Target, a thioredoxin from Lactobacillaceae: MKGGVHMAVLEVTDQNFADETGTGLTVTNFHATWCGSCQMMTPIISKLAEEMNGTVKFANMDMDQNPYVARYYGIKSLPTMLVRRDGKVVKIIVGVRSVSRLRAEIKQLE

Starting design, a 71-residue minibinder: MTRYERLVKKISKEDLKRFIKKAAKKDDPKIIAIARKFLNGEKATKQDYIFFMMAKMENDPKYLKELEKEN

A model of the two together, with the target as the first chain:
């Protein structure tokens, strides 16, 4: 999806996931282009990334093109948001979430 | 893949042996097997390099950045 996005959320890969999301509170949205419900999360992740800039780092990860991190964490369904603090998993959120619901879940982990 | 392979090759045999001892206390046999491949010079897969670095970073979040500074 091009245009209409003022702040791009980083698309991470198997090669840079660990250091791009290894410190602080991070949310990694696992997706695939064929996953229709995953498309619903893209604008939600972008909105929260802007709202929480400086306190929470958001990233997107295509699990078909980058299967190894997803395999490492046992990600089996999409969309899935993996929440880590300083590299350690603190929550796994499976399925679509509204912006208000996802915001609330993340705020509780701050 | 070249990045993690390059970085893993910077790790001394002494540090690999220490990592294996630490991983054995956690009952993590897949990561131990990978570290032994590196120690013994055995052929490793793309998955091996990624999984090892993920495990290392979980225990030492600054490790990758510090390793890249070394020449």
């Amino acid at each position: 999806m091009k245009g209409g996005v003022h702040m791009a959320v980083l698309e991470v890969t198997d090669q840079n996931f660990a250091d791009e999301t290894g410190t602080g509170l991070t949310v990694t949205n696992f997706h695939a282009t064929w996953c229709g419900s995953c498309q619903m999360m893209t604008p939600i992740i972008s909105k929260l990334a802007e709202e929480m800039n400086g306190t929470v780092k958001f990233a997107n990860m295509d699990m078909d093109q980058n299967p190894y991190v997803a395999r490492y964490y046992g990600i089996k369904s999409l969309p899935t948001m993996l929440v880590r603090r300083d590299g350690k998993v603190v929550k796994i959120i499976v399925g679509v979430r509204s912006v208000s619901r996802l915001r609330a879940e993340i705020k509780q982990l701050e | 893949m070249t990045r993690y392979e390059r970085l893993v090759k910077k790790i001394s045999k002494e540090d690999l042996k220490r990592f294996i001892k630490k991983a054995a206390k956690k009952d993590d046999p897949k990561i131990i097997a990978i570290a032994r491949k590196f120690l013994n010079g055995e052929k490793a897969t793309k998955q091996d390099y990624i999984f090892f670095m993920m495990a290392k970073m979980e225990n030492d979040p600054k490790y990758l950045k510090e390793l890249e500074k070394e020449n």

The site combined a helical patch of the target, bearing Tyr68, Val69, Arg71, Tyr72 and Tyr73, with the stretch from Asp14 to Asp19. The starting binder laid its fourth helix against the tyrosines, while its first and fifth helices approached the other stretch. All structures and binding effects described here were computed, and only experiments could confirm them.

## Leucine at 51

Phe51→Leu, in the binder's fourth helix, lowered predicted affinity relative to the starting design, the first incumbent. The phenylalanine had rested against the target's Tyr68, Arg71 and Tyr72, whereas the mutant could not be placed reliably. Leucine is hydrophobic too, but probably lacked the broad, flat face that suited these rings and the arginine.

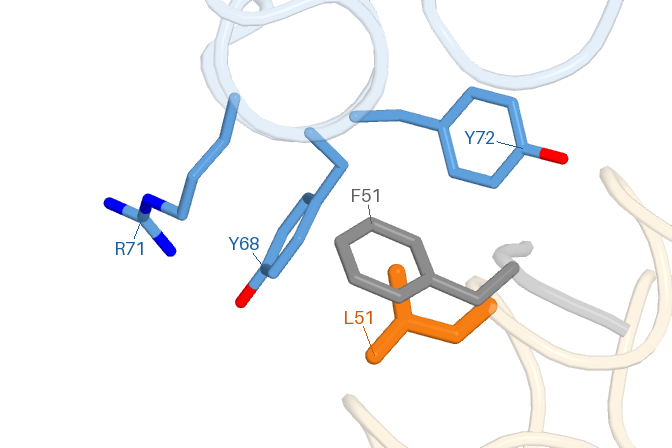
Phe51→Leu beside target Tyr68, Arg71 and Tyr72, with the old side chain gray, the new one orange and the target's residues blue. Here and below, any dashes link polar atoms that lie close in one sampled model; some don't hold up in repeat predictions, and the text doesn't count them.

## Histidine at 4, tyrosine at 54

Tyr4→His + Met54→Tyr was inferior by the score. In the first helix, Tyr4 had touched the target's Gln15 and hydrogen-bonded to its backbone. In the fourth, Met54 had nestled among target Phe17, Val69, Tyr72 and Tyr73. No dependable complex emerged. A rigid ring may have fitted that hollow poorly, although either mutation could have been responsible.

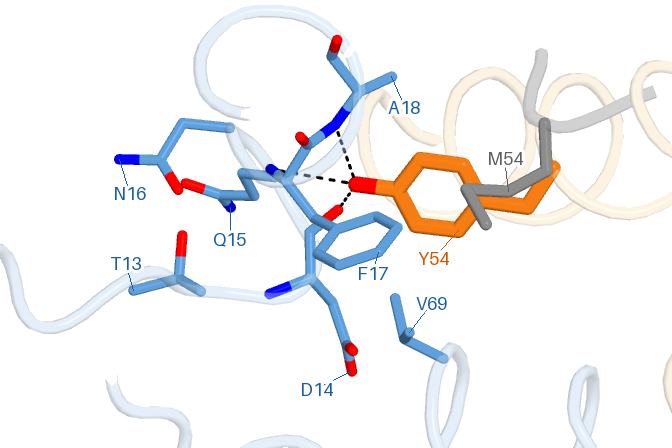
Met54→Tyr with target residues Thr13 through Ala18 and Val69.

## Isoleucine at 46, methionine at 51

A predicted loss followed Lys46→Ile + Phe51→Met. Both fourth-helix residues had leaned on the target's Tyr68, and the mutant's placement was uncertain. The result was consistent with a need for the ring at 51, but did not isolate it.

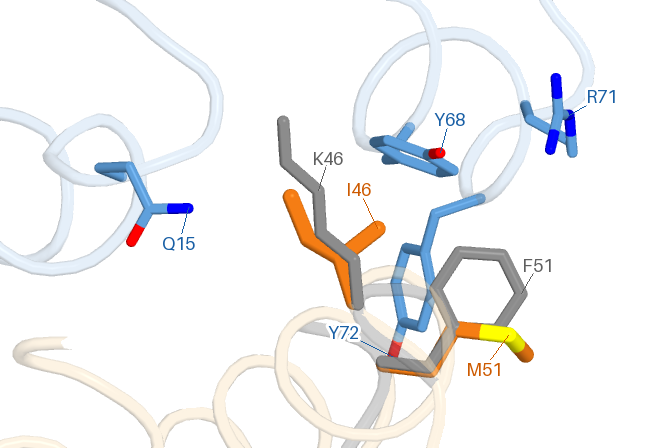
Lys46→Ile + Phe51→Met laid onto the earlier pose, with target Gln15, Tyr68, Arg71 and Tyr72.

## Leucine at 3, aspartate at 64

Arg3→Leu + Leu64→Asp was expected to reduce affinity. From the first helix, Arg3 had formed a salt bridge with the target's Asp19 and a hydrogen bond to the backbone of Gln15. Leu64, in the fifth helix, had also adjoined Asp19. The new arrangement was unresolved, but removing a positive partner and adding a negative charge near that aspartate could both have hurt.

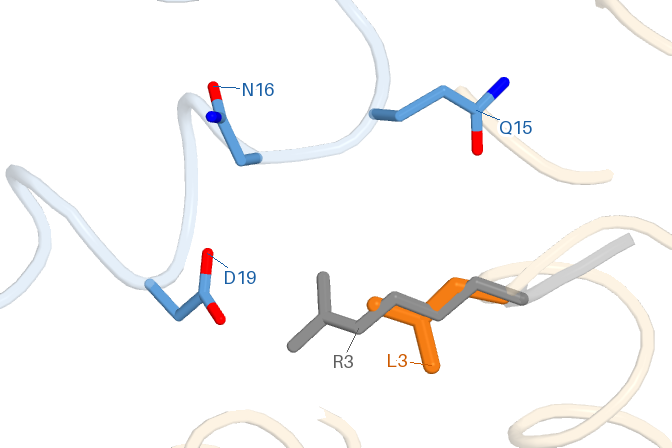
Arg3→Leu laid onto the earlier pose, with target Gln15, Asn16 and Asp19.

## Glutamate at 46, glycine at 58

With Lys46→Glu + Glu58→Gly, both in the fourth helix, predicted affinity was lower. Lys46 had met the target's Tyr68, and Glu58 had hydrogen-bonded to its Tyr72. No trustworthy binding mode was found. Glycine cannot supply a side-chain bond and tends to loosen helices, though its effect was inseparable from the charge reversal at 46.

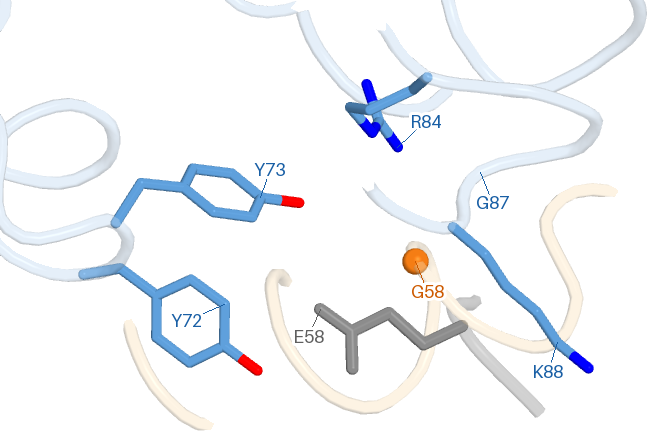
Glu58→Gly with target Tyr72, Tyr73, Arg84, Gly87 and Lys88.

## Tyrosine at 3, threonine at 4

The first-helix mutant Arg3→Tyr + Tyr4→Thr proved inferior by the score. It replaced both residues that had bonded to the backbone of the target's Gln15, and its position on the target was left in doubt. The new hydroxyls could form hydrogen bonds in principle, but neither offered a charge to pair with target Asp19.

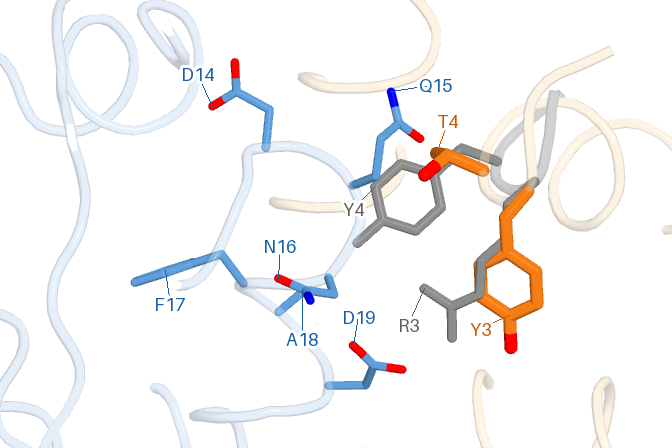
Arg3→Tyr + Tyr4→Thr laid onto the earlier pose, with target Asp14 through Asp19.

## Valine at 54, leucine at 61

Met54→Val + Pro61→Leu brought a predicted loss. Met54 had reached into the target's aromatic hollow, while Pro61, in the fifth helix, had only grazed target Gly22, Thr23 and Asp86. The model gave no firm placement. Valine may have been too short for the hollow, or replacing the proline may have altered the binder's shape.

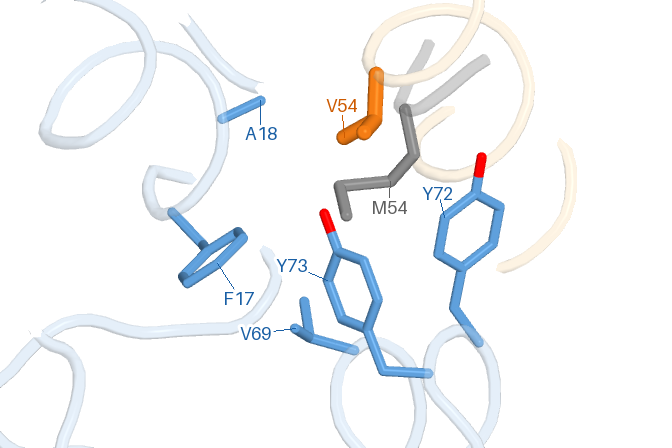
Met54→Val laid onto the earlier pose, with target Phe17, Ala18, Val69, Tyr72 and Tyr73.

## Histidine at 3

On its own, Arg3→His lowered predicted affinity. No reliable complex was obtained. Histidine is shorter than arginine and mostly uncharged at neutral pH, so it was probably unable to engage the target's Asp19 and the Gln15 backbone together.

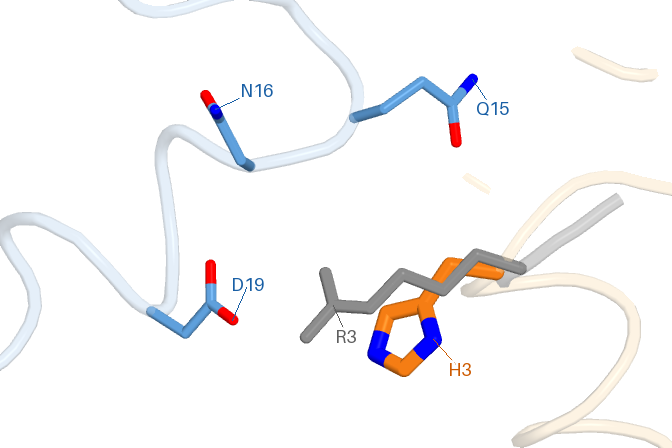
Arg3→His laid onto the earlier pose, with target Gln15, Asn16 and Asp19.

## Glutamine at 46

Lys46→Gln raised predicted affinity, and this mutant became the incumbent. The glutamine lay against the target's Tyr68, as the lysine had. A neutral, polar side chain apparently suited this fourth-helix position, but the unchanged contact did not explain why.

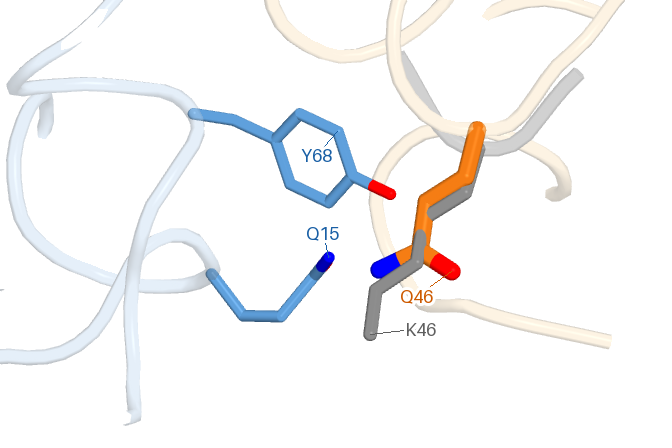
Lys46→Gln with target Gln15 and Tyr68.

## Leucine at 51, arginine at 59

Adding Phe51→Leu + Asn59→Arg to the new incumbent produced a large predicted loss. Asn59, late in the fourth helix, had just brushed the target's Lys88, and the mutant had no well-defined placement. Losing the ring at 51 had already been unfavorable alone; an arginine near that lysine might have added repulsion.

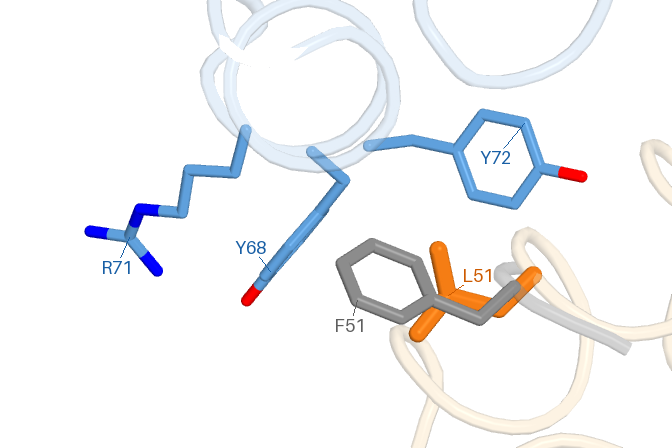
Phe51→Leu with target Tyr68, Arg71 and Tyr72.

## Asparagine at 3, leucine at 4

Arg3→Asn + Tyr4→Leu was expected to reduce affinity. The binder adopted a different orientation. Instead of meeting the target's Gln15 and Asp19, Asn3 touched its Gln39, and Leu4 touched Gln39 and Met40. The shift suggested that the original first-helix contacts had helped fix where the binder sat.

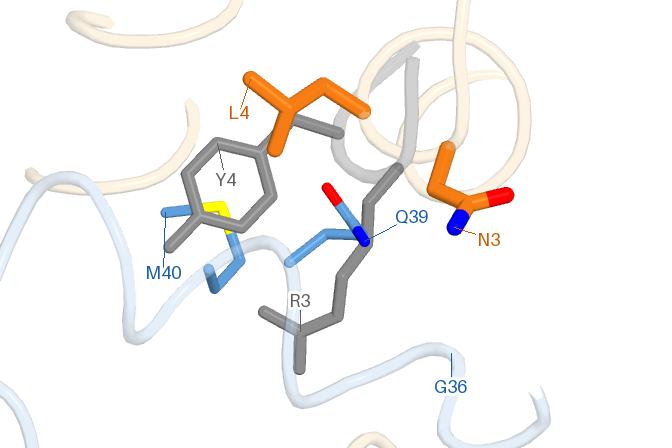
Arg3→Asn + Tyr4→Leu with the old binder laid onto the new pose, near target Gly36, Gln39 and Met40.

## Histidine at 3, with Gln46

Arg3→His, now in the Gln46 background, was inferior by the score. The histidine hydrogen-bonded to the target's Asp19, but the salt bridge and the bond to the Gln15 backbone were gone. Binder Met54 also lost touch with target Val69. A neutral hydrogen bond seemed an incomplete substitute for arginine's charge and reach.

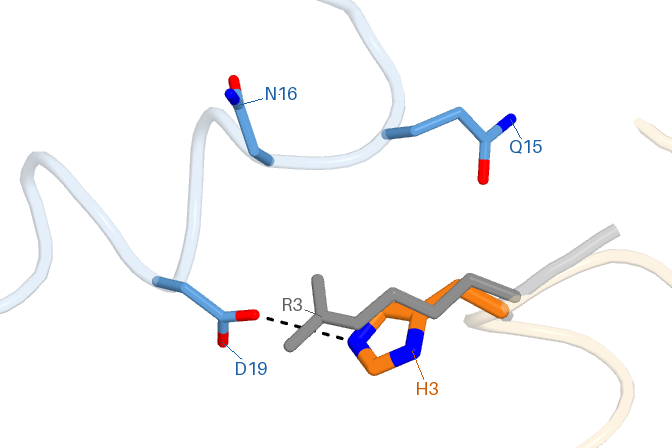
Arg3→His with target Gln15, Asn16 and Asp19.

## Leucine at 54, lysine at 68

Met54→Leu + Glu68→Lys gave a predicted gain, and both mutations were carried forward. Leucine kept the contacts with the target's Phe17, Tyr72 and Tyr73, and met Ala18 in place of Val69. The binder's Glu68, in the fifth helix, had stood close to the like-charged target Asp19; the lysine made no lasting contact. Elsewhere, binder Leu64 reached target Gly22, and binder Glu58 left target Tyr72 for Lys88. A snug aliphatic fit, relief of repulsion, or both could have accounted for the gain.

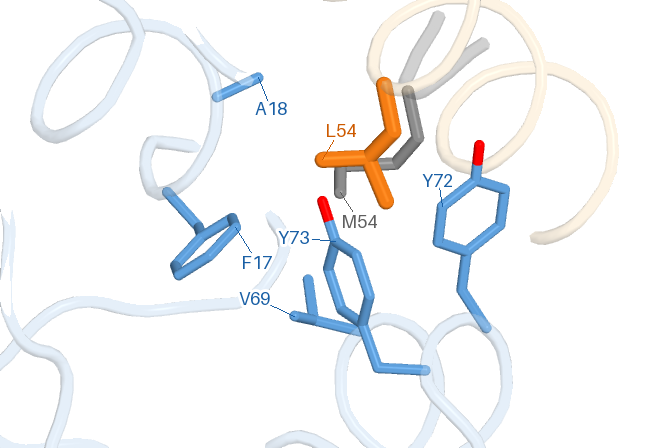
Met54→Leu with target Phe17, Ala18, Val69, Tyr72 and Tyr73.

## Leucine at 51, with Leu54

Predicted affinity was much lower when Phe51→Leu was made in this incumbent. Without the ring against the target's Tyr68, Arg71 and Tyr72, the complex again could not be modelled with confidence. The changes elsewhere had apparently not made that aromatic contact dispensable.

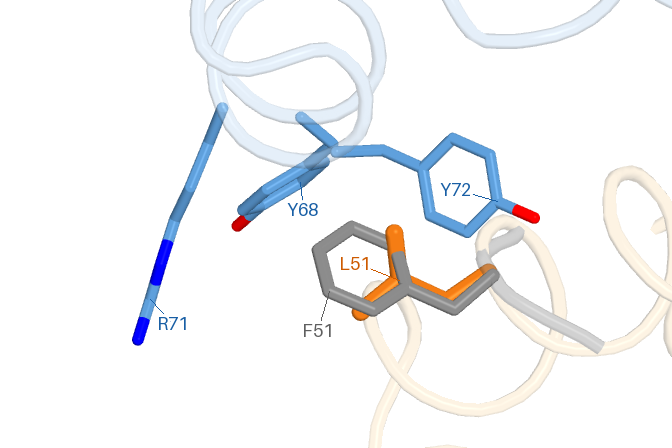
Phe51→Leu with target Tyr68, Arg71 and Tyr72.

## Phenylalanine at 4, histidine at 54

Tyr4→Phe + Leu54→His was markedly inferior by the score. Tyr4 had lain against the target's Gln15 and Ala18 and bonded to the Gln15 backbone, while Leu54 had occupied the hollow beside target Phe17. The mutant's binding mode was undetermined. It both removed a hydroxyl and put a polar ring at a hydrophobic spot, and either change could have been costly.

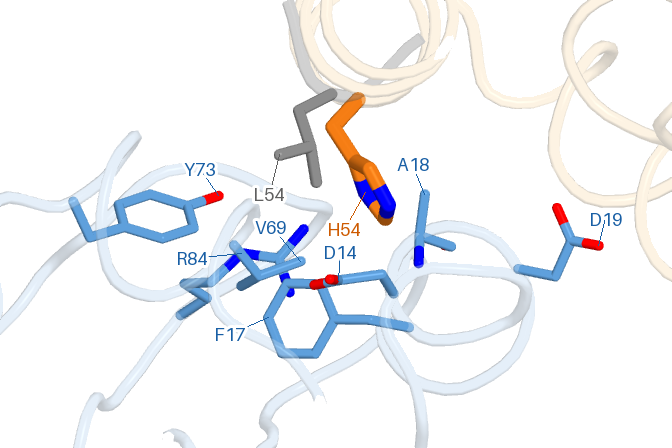
Leu54→His laid onto the earlier pose, with target residues including Phe17, Ala18, Val69 and Tyr73.

## Asparagine at 4, threonine at 50

Tyr4→Asn + Ile50→Thr was expected to enhance affinity, and the pair entered the incumbent. Tyrosine had bonded to the backbone of the target's Gln15. Asparagine bonded to the backbone of target Asp14 and engaged Gln15 through both its own backbone and its side chain. In the fourth helix, Thr50 kept the isoleucine's contact with target Tyr68 but lost that with Asp14. Binder Glu58 moved from target Lys88 to a hydrogen bond with Tyr73. A compact amide, able to donate and accept, plausibly suited the polar loop, although neither mutation was tested alone.

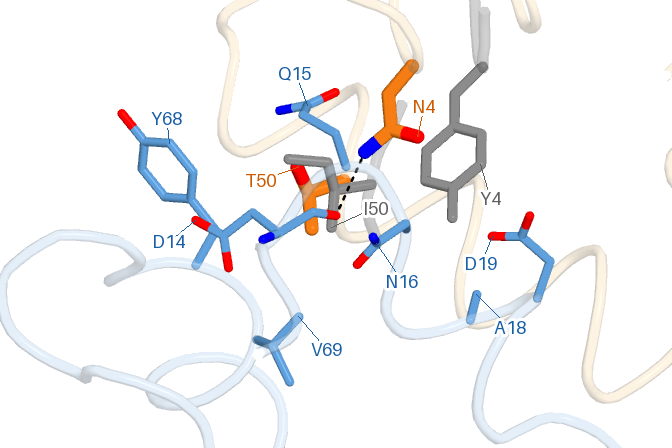
Tyr4→Asn + Ile50→Thr with target residues including Asp14, Gln15 and Tyr68.

## Lysine at 29

Pro29→Lys left predicted affinity essentially unchanged and was not retained. Neither residue at this third-helix position made a persistent contact with the target, which probably explained the indifference.

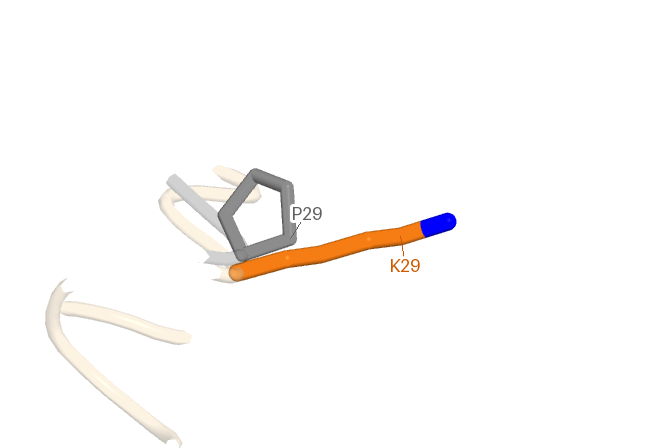
Pro29→Lys, with no target residue close enough to be drawn.

## Phenylalanine at 31

Ile31→Phe, in the third helix, caused a large predicted loss. The isoleucine had only skimmed the target's Tyr72, and the phenylalanine settled against it. Meanwhile, binder Asn4 lost its hydrogen bonds to target Gln15, and binder Met57 parted from target Asp19. The bulkier residue may have nudged the binder out of position, gaining a local contact at the expense of better ones.

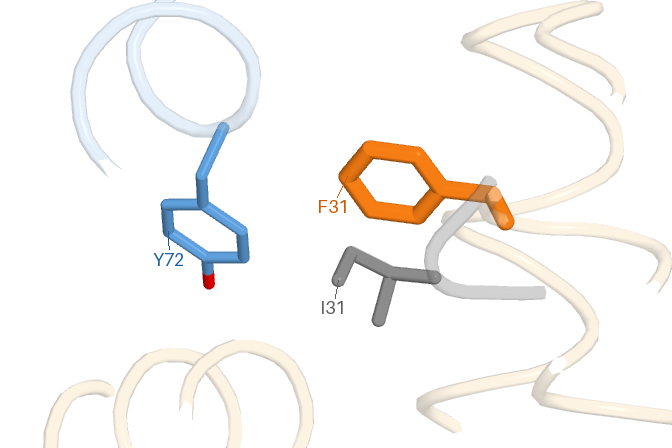
Ile31→Phe with the old binder laid onto the new pose, beside target Tyr72.

## What the target favored

The best design carried Tyr4→Asn + Lys46→Gln + Ile50→Thr + Met54→Leu + Glu68→Lys. Its interface was modelled confidently, and its predicted affinity was far higher than that of the starting design.

Final sequence: MTRNERLVKKISKEDLKRFIKKAAKKDDPKIIAIARKFLNGEKATQQDYTFFMLAKMENDPKYLKELKKEN

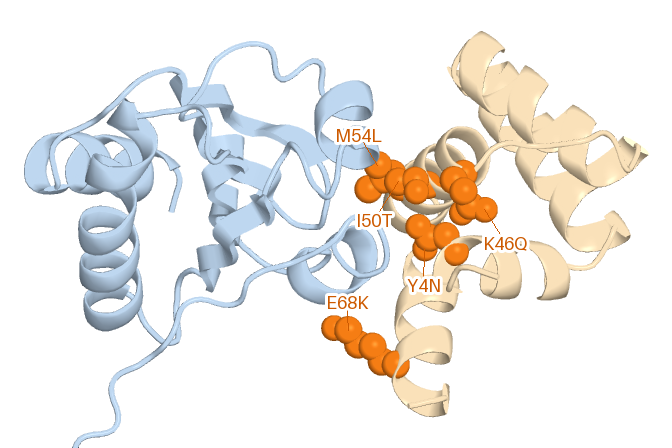
The final complex, with the target pale blue, the binder pale orange and the side chains that differ from the start as orange spheres.

The predictions favored a hydrophobic core on the binder's fourth helix. Position 51 called for an aromatic face against the target's Tyr68, Arg71 and Tyr72. Position 54 suited leucine or methionine, with the final leucine lying among target Phe17, Ala18, Val69, Tyr72 and Tyr73. Polar residues framed this core: binder Gln47 bonded to target Arg71, Glu58 bonded to Tyr73, and Thr50 rested on Tyr68. Glutamine was preferred to lysine at 46, although it was not among the final model's main contacts.

On the first helix, the predictions favored arginine at 3, pairing with target Asp19 and the Gln15 backbone. The best design set a small amide beside it at 4, bonding to target Asp14 and Gln15. Binder Met57 and Leu64 covered the surface around target Asp19.

The changes most clearly disfavored were giving up Arg3 or Phe51 and adding bulk at 31. Paired mutations also argued, less directly, against rings or a short side chain at 54, and against acidic residues at binder positions 64 and 68, near the target's Asp19.